Substitutions in a nanobody against an oak S-protein homolog

The target is the S-protein homolog from Quercus rubra: MRPFNRLASMLLLSVIATCEALNITPPEVRITIINDLLNPMPIIVHCSSPAKDFGAFAIPKLGKLPFSFQPIPLLSEDVNCSVEWTGQTHNFDFYIYKRDKDRGSICCSWTVREDGPCVQVDQFGSTCYTWT

The starting nanobody, numbered sequentially along its chain, is: QVQLQESGGGLVQAGGSLRLSCKASGITVSEYVMTWYRQAPGKERELVALISIDGDIYTVDSVKGRFTISRDNVQNTVYLEMNNLKPEDTAVYYCNAQDQDEPVRYWGQGTQVTVSS

A model of the two together, with the target as the first chain:
């Protein structure tokens, strides 16, 4: 019989539930994907993380797709995406915990171009990536 | 409750015409990105035509010049005018409404279009 071990487990679960009841939530990350293709056609973006499939969305030229989630650091939640237009399929991770966790509470606004997405890193510039 | 109801599908001879309708309730079509998709047997669903909130139109190359998307804000309805139909246009056609500010979208149940040669 291990009643002490079960009590310790119940106390741990109770502490977790108490934190949730006190509205202590992880910071929210907001990602916006903007269609900035030179050729004026929509892109279809499909993103998922281990926790959630966000679904596929059609973004018209200069349109945007915002979405949000609360990354839990121990889960290393990355957001993996496919981006399609006119018979082309590309992939990019618009959020990688290790890459992006320190960009601030409002990360990130991505502009998608034919060569890859770019993110604004500060008031002076952006960082551009190639498709993966 | 949001509902998109497609109608106007059917059987038509090659070279013929159909007009599909997507009547919306629970949303205002001018506030959403409205899209027609189609899915042929054994194929993935593909975008056919799109009208943005600003009224900008995109039509895929395979139907460009034959299909026209339009929007009637009084009837809260989106149309797909299909002319010079070909057997390869045979598919279930779906209406889709997509919010621009939230990752929310709505689908209709689809309407069958069959083009015989």
């Amino acid at each position: 019989m291990r009643p002490f071990n079960r009590l310790a487990s119940m106390l741990l679960l109770s502490v977790i539930a108490t934190c949730e009841a006190l509205n202590i939530t992880p910071p929210e990350v907001r990602i916006t994907i903007i269609n900035d293709l030179l050729n004026p056609m929509p892109i279809i973006v499909h993103c998922s993380s281990p926790a959630k499939d966000f679904g596929a969305f059609a973004i018209p030229k200069l349109g945007k797709l915002p979405f949000s989630f609360q990354p839990i650091p121990l889960l290393s939640e990355d957001v993996n995406c496919s981006v399609e237009w006119t018979g082309q399929t590309h992939n990019f991770d618009f959020y990688i915990y290790k890459r992006d966790k320190d960009r601030g509470s409002i990360c990130c606004s991505w502009t998608v171009r034919e060569d890859g997405p770019c993110v604004q890193v500060d008031q002076f510039g952006s960082t551009c990536y190639t498709w993966t | 409750q949001v509902q998109l109801q497609e109608s106007g599908g059917g059987l038509v001879q090659a070279g013929g015409s159909l007009r599909l309708s997507c009547k919306a309730s629970g949303i205002t079509v001018s506030e959403y990105v409205m899209t027609w998709y189609r899915q042929a047997p054994g194929k993935e669903r593909e975008l056919v035509a799109l009208i943005s909130i600003d009224g900008d139109i995109y039509t895929v190359d395979s139907v460009k010049g034959r299909f026209t998307i339009s929007r009637d804000n009084v009837q809260n309805t989106v149309y797909l005018e299909m002319n010079n139909l070909k057997p390869e246009d045979t598919a279930v056609y779906y209406c889709n409404a997509q919010d621009q500010d939230e990752p929310v979208r709505y689908w209709g149940q689809g309407t069958q279009v069959t083009v015989s040669s």

All structures and changes in binding described here are computed predictions, and none has been measured.

Bearing the S52D substitution in CDR2, the binder is predicted to bind more strongly. The starting design has no reliable placement on the target, whereas this candidate docks with Asp52 against target Pro60, in a loop. Proline offers no charge to pair with, so the contact alone does not explain why aspartate helps. S52D becomes the incumbent.

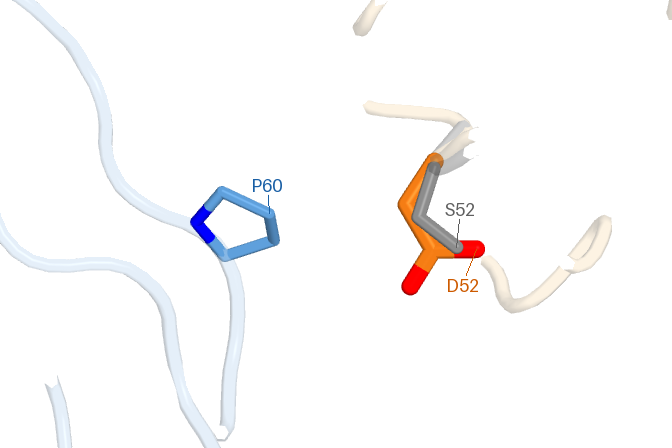
S52D beside target Pro60, with the old side chain in gray, the new one in orange and the target in blue. Throughout, dashed lines are the polar contacts of just the one model drawn; the description keeps to bonds found in a majority of the models.

V104F, in CDR3, is computed to be very harmful to binding. Binder Val104 only grazes target Phe57, and with phenylalanine there the complex cannot be modelled with confidence. The large ring probably lacks room at this edge.

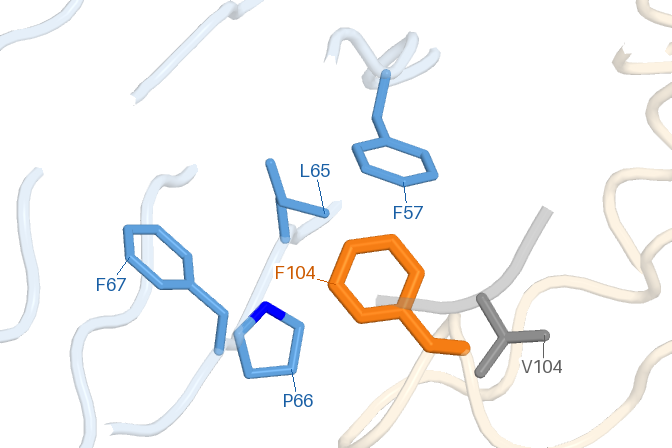
V104F with target Phe57, Leu65, Pro66 and Phe67.

Relative to the incumbent, Y58N is expected to be severely detrimental. Tyr58, in CDR2, rests on target Met41 and Pro42 and hydrogen-bonds to target Thr86. With asparagine, the docking becomes uncertain. Methionine and proline make a good seat for an aromatic ring, and a short polar amide presumably cannot cover them.

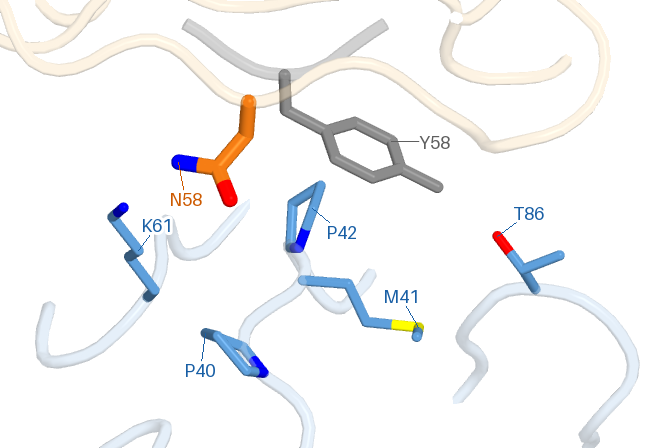
Y58N with target Met41, Pro42 and Thr86.

Under P103F, the modelled interface becomes much weaker. Pro103, in CDR3, nestles against target Phe57 and Phe67, but the phenylalanine candidate finds no convincing binding mode. Although a third ring would suit these neighbors chemically, it may be too bulky and rigid to fit.

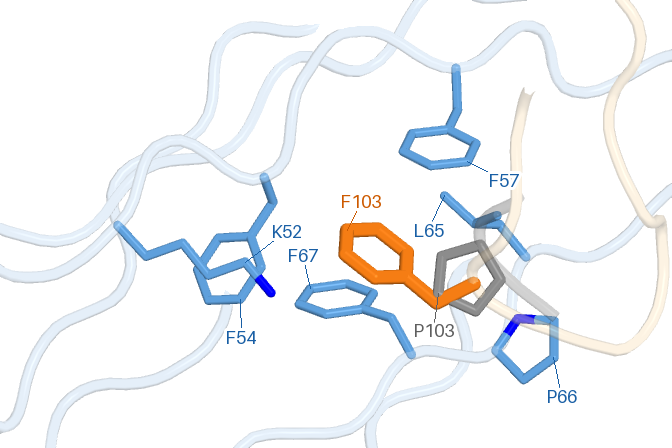
P103F with target Phe54, Phe57, Leu65 and Phe67.

The D101Y variant is predicted to bind less tightly than the incumbent. Both side chains at this CDR3 position merely brush target Arg30 and Pro66, so the contacts do not account for the loss. A negative charge may be useful near target Arg30 and Lys64.

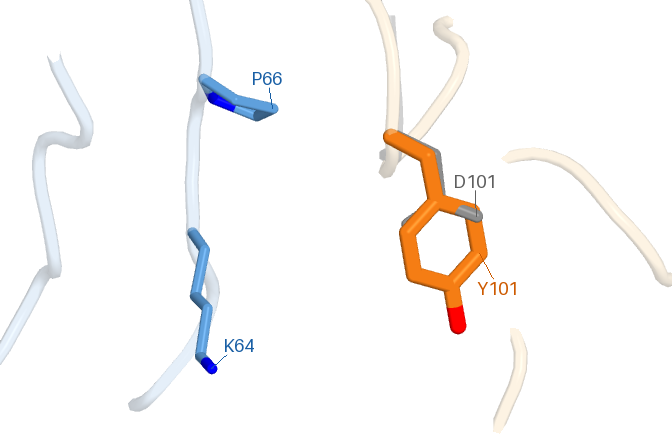
D101Y with target Lys64 and Pro66.

Next comes V104I, and the resulting binder is computed to be about as tight as the incumbent. Isoleucine skims target Phe57 just as valine does, so the extra carbon seems tolerated without adding useful packing. The binder keeps Val104.

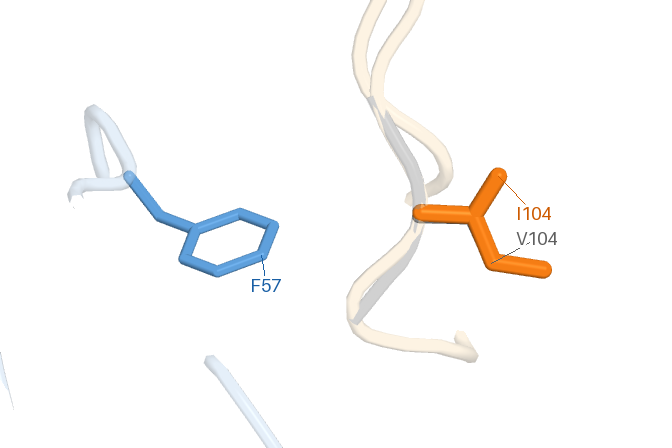
V104I beside target Phe57.

With Y58H, the binder is expected to hold the target less strongly. Histidine still lies on target Met41 and Pro42 but makes no hydrogen bond to target Thr86. The loss is milder than with asparagine, which suggests that a ring matters, although this candidate cannot separate the smaller surface from the missing bond.

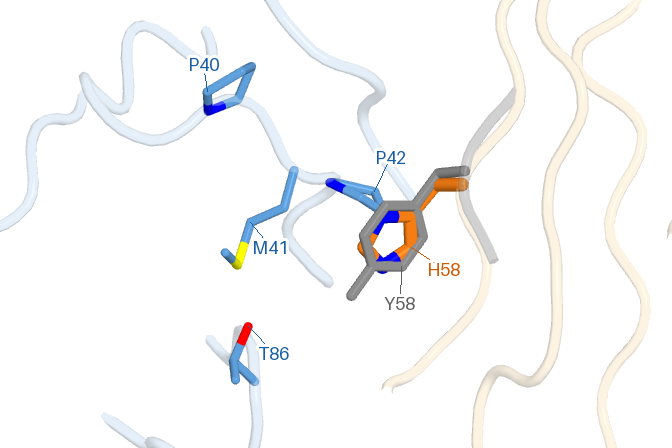
Y58H with target Met41, Pro42 and Thr86.

For predicted binding, D52F is very damaging. Binder Asp52 sits against target Pro60, and replacing it leaves the nanobody without a well-defined position. Aromatic rings often stack well on proline, but this site apparently prefers something compact or charged.

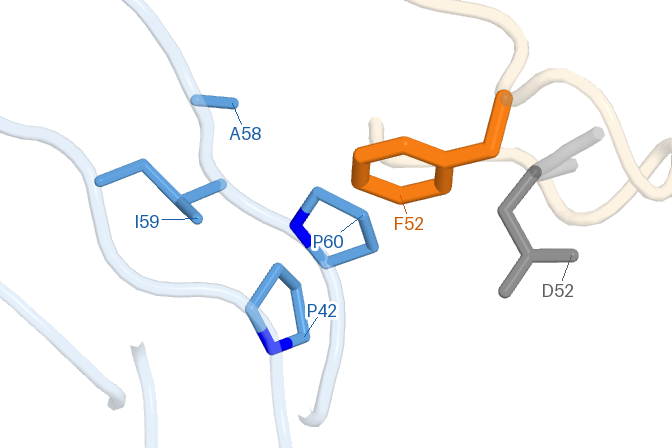
D52F with target Pro42, Ala58, Ile59 and Pro60.

Y58E is predicted to be far worse for binding than the incumbent's tyrosine. The ring that covers target Met41 and Pro42 is gone, and no dependable complex emerges. As with asparagine, a polar group seems a poor match for this nonpolar patch, and burying a charge would be costly.

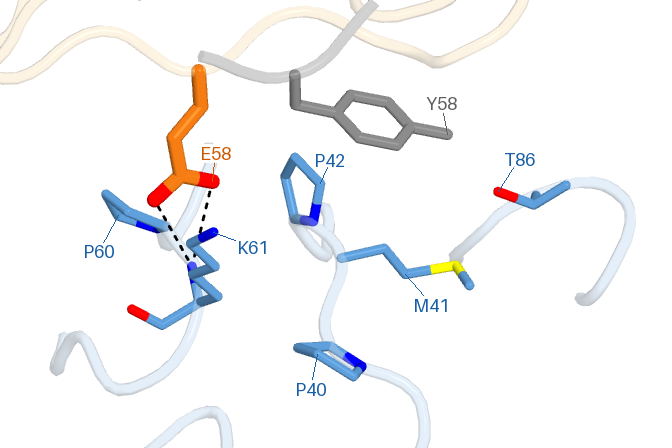
Y58E with target Met41, Pro42, Lys61 and Thr86.

Under R105G, in CDR3, the interface is expected to weaken. Binder Arg105 lies along target Gly55 and Phe57 and hydrogen-bonds to the backbone of target Ala56. Glycine makes no lasting contact, so the likely cost is the loss of that grip on the target strand.

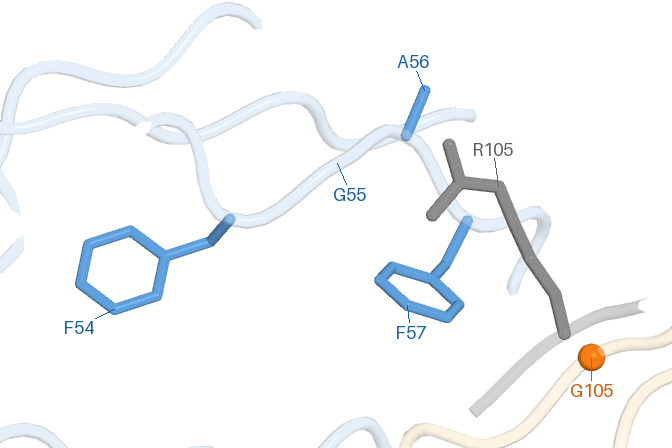
R105G with target Gly55, Ala56 and Phe57.

The Q100E variant binds less tightly than the incumbent in the prediction. Glutamine and glutamate at this CDR3 position both make only glancing contact with target Lys64 and Pro66, so the new charge gains no salt bridge. Elsewhere, binder Asp56 loses its contact with target Lys61, which may reflect a shift across the interface.

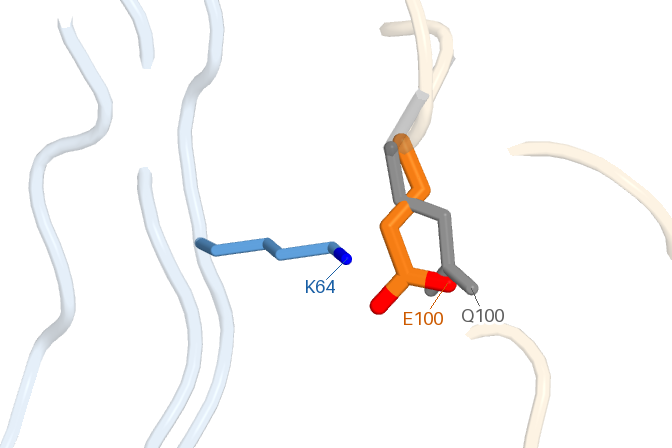
Q100E beside target Lys64.

The next substitution is V33M, in CDR1, and it gives a looser predicted binder. Binder Val33 presses on target Pro60, as binder Asp52 does, and with methionine the placement is no longer reliable. The longer chain may crowd the fit around that proline. The incumbent still carries S52D alone.

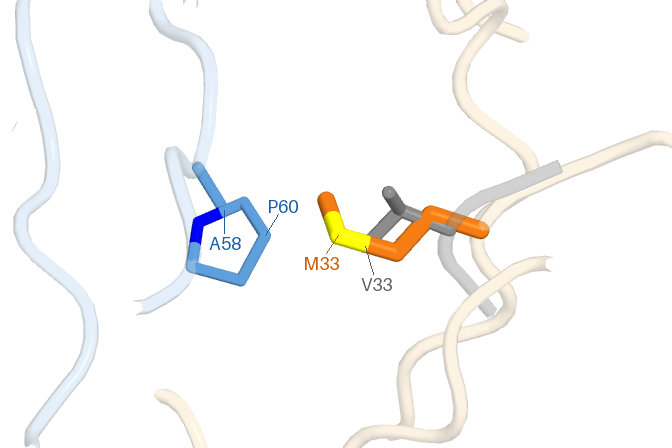
V33M with target Ala58 and Pro60.

Carrying Y58W, the binder is predicted to bind more strongly. Tryptophan stays on target Met41 and Pro42 but gives up the hydrogen bond to target Thr86. Framework Leu47 now also reaches target Pro42, while binder Asp56 leaves target Lys61. Neither lost contact appears essential. Ring surface best explains the series, with tryptophan ahead of tyrosine, then histidine, and asparagine and glutamate far behind. S52D+Y58W becomes the incumbent.

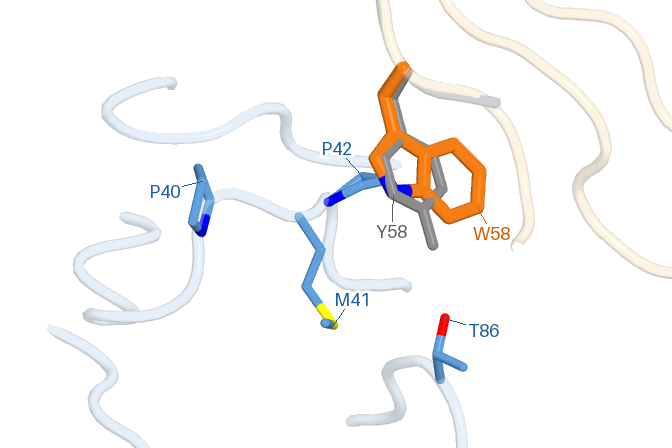
Y58W with target Pro40, Met41, Pro42 and Thr86.

For computed binding, D101E is of little consequence. Binder Asp101 lightly touches target Arg30, Lys64 and Pro66, and glutamate does the same except at the lysine. Set beside the tyrosine result, this suggests that charge matters more than exact reach. The binder retains Asp101.

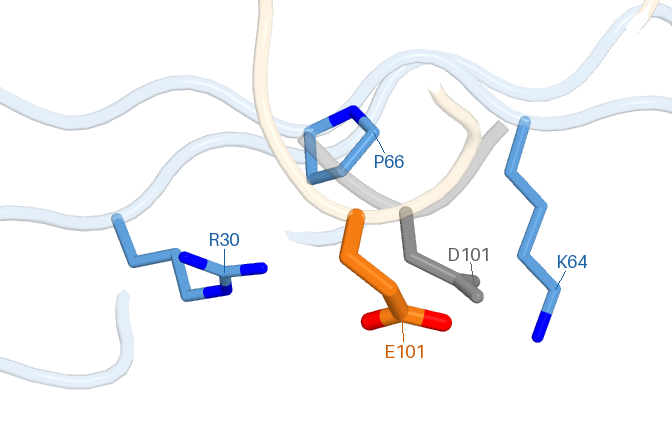
D101E with target Arg30, Lys64 and Pro66.

Q100E, now made on the new incumbent, is again expected to be detrimental. The faint contacts with target Lys64 and Pro66 persist and do not explain why. This incumbent already lacks the contact between binder Asp56 and target Lys61, so losing it is unlikely to be the whole reason for the earlier result. Binder Gln100 stays.

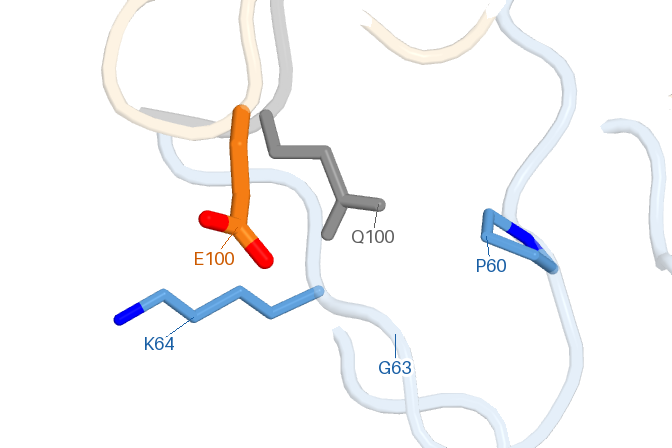
Q100E with target Pro60, Gly63 and Lys64.

Under R105Q, the modelled interface becomes stronger. Glutamine gives up arginine's contact with target Gly55 but keeps both the packing against target Phe57 and the hydrogen bond to the backbone of target Ala56, which glycine lacks. No new contact at this position explains the gain; perhaps a shorter, neutral side chain does the same job at a lower cost in ordering and desolvation. The incumbent is now S52D+Y58W+R105Q.

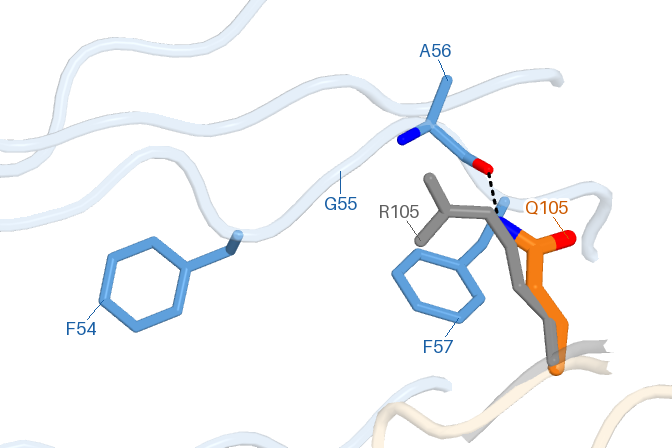
R105Q with target Gly55, Ala56 and Phe57.

Turning to P103L, the resulting binder is predicted to be about as tight as the incumbent. Leucine keeps proline's contacts with target Phe57 and Phe67 and extends to target Phe54 and Leu65. It seems to fit where phenylalanine does not, but the added packing may be offset by a more flexible CDR3. The binder keeps Pro103.

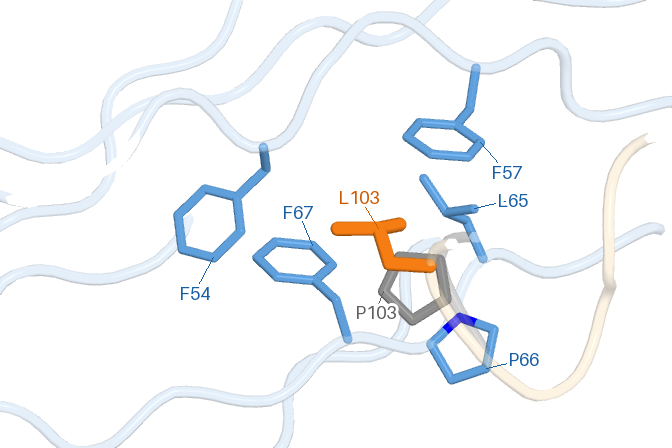
P103L with target Phe54, Phe57, Leu65 and Phe67.

The best design overall is S52D+Y58W+R105Q, which has a confidently modelled interface and is predicted to bind far better than the starting nanobody: QVQLQESGGGLVQAGGSLRLSCKASGITVSEYVMTWYRQAPGKERELVALIDIDGDIWTVDSVKGRFTISRDNVQNTVYLEMNNLKPEDTAVYYCNAQDQDEPVQYWGQGTQVTVSS

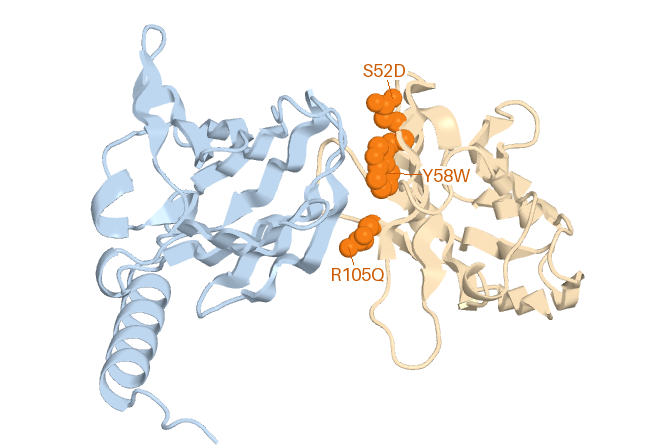
The final complex, with the target in pale blue, the binder in pale orange and the S52D+Y58W+R105Q side chains as orange spheres.

The predictions favor a binder that covers two loop prolines on this target and grips the strand around target Phe57. Target Met41 and Pro42 call for a broad aromatic at binder position 58, best tryptophan among those tried, with framework Leu47 alongside. Target Pro60 is met by binder Val33, Leu50 and Asp52, with the compact valine and aspartate preferred over the larger replacements tried.

In CDR3, the favored design lays Gln98 and Gln105 against target Phe57, where they hydrogen-bond to the backbone of target Ala58 and Ala56, respectively. Binder position 103 suits proline or leucine against the target's phenylalanines, and position 101 suits an acid, with Asp101 forming a salt bridge to target Lys64 in the final model. The roles of binder Leu47, Leu50 and Gln98 rest on modelled contacts alone, since none is varied.

On the binder, the predictions argue against phenylalanine at 52, 103 or 104, methionine at 33, tyrosine at 101, glutamate at 100, glycine at 105, and smaller polar or acidic side chains at 58.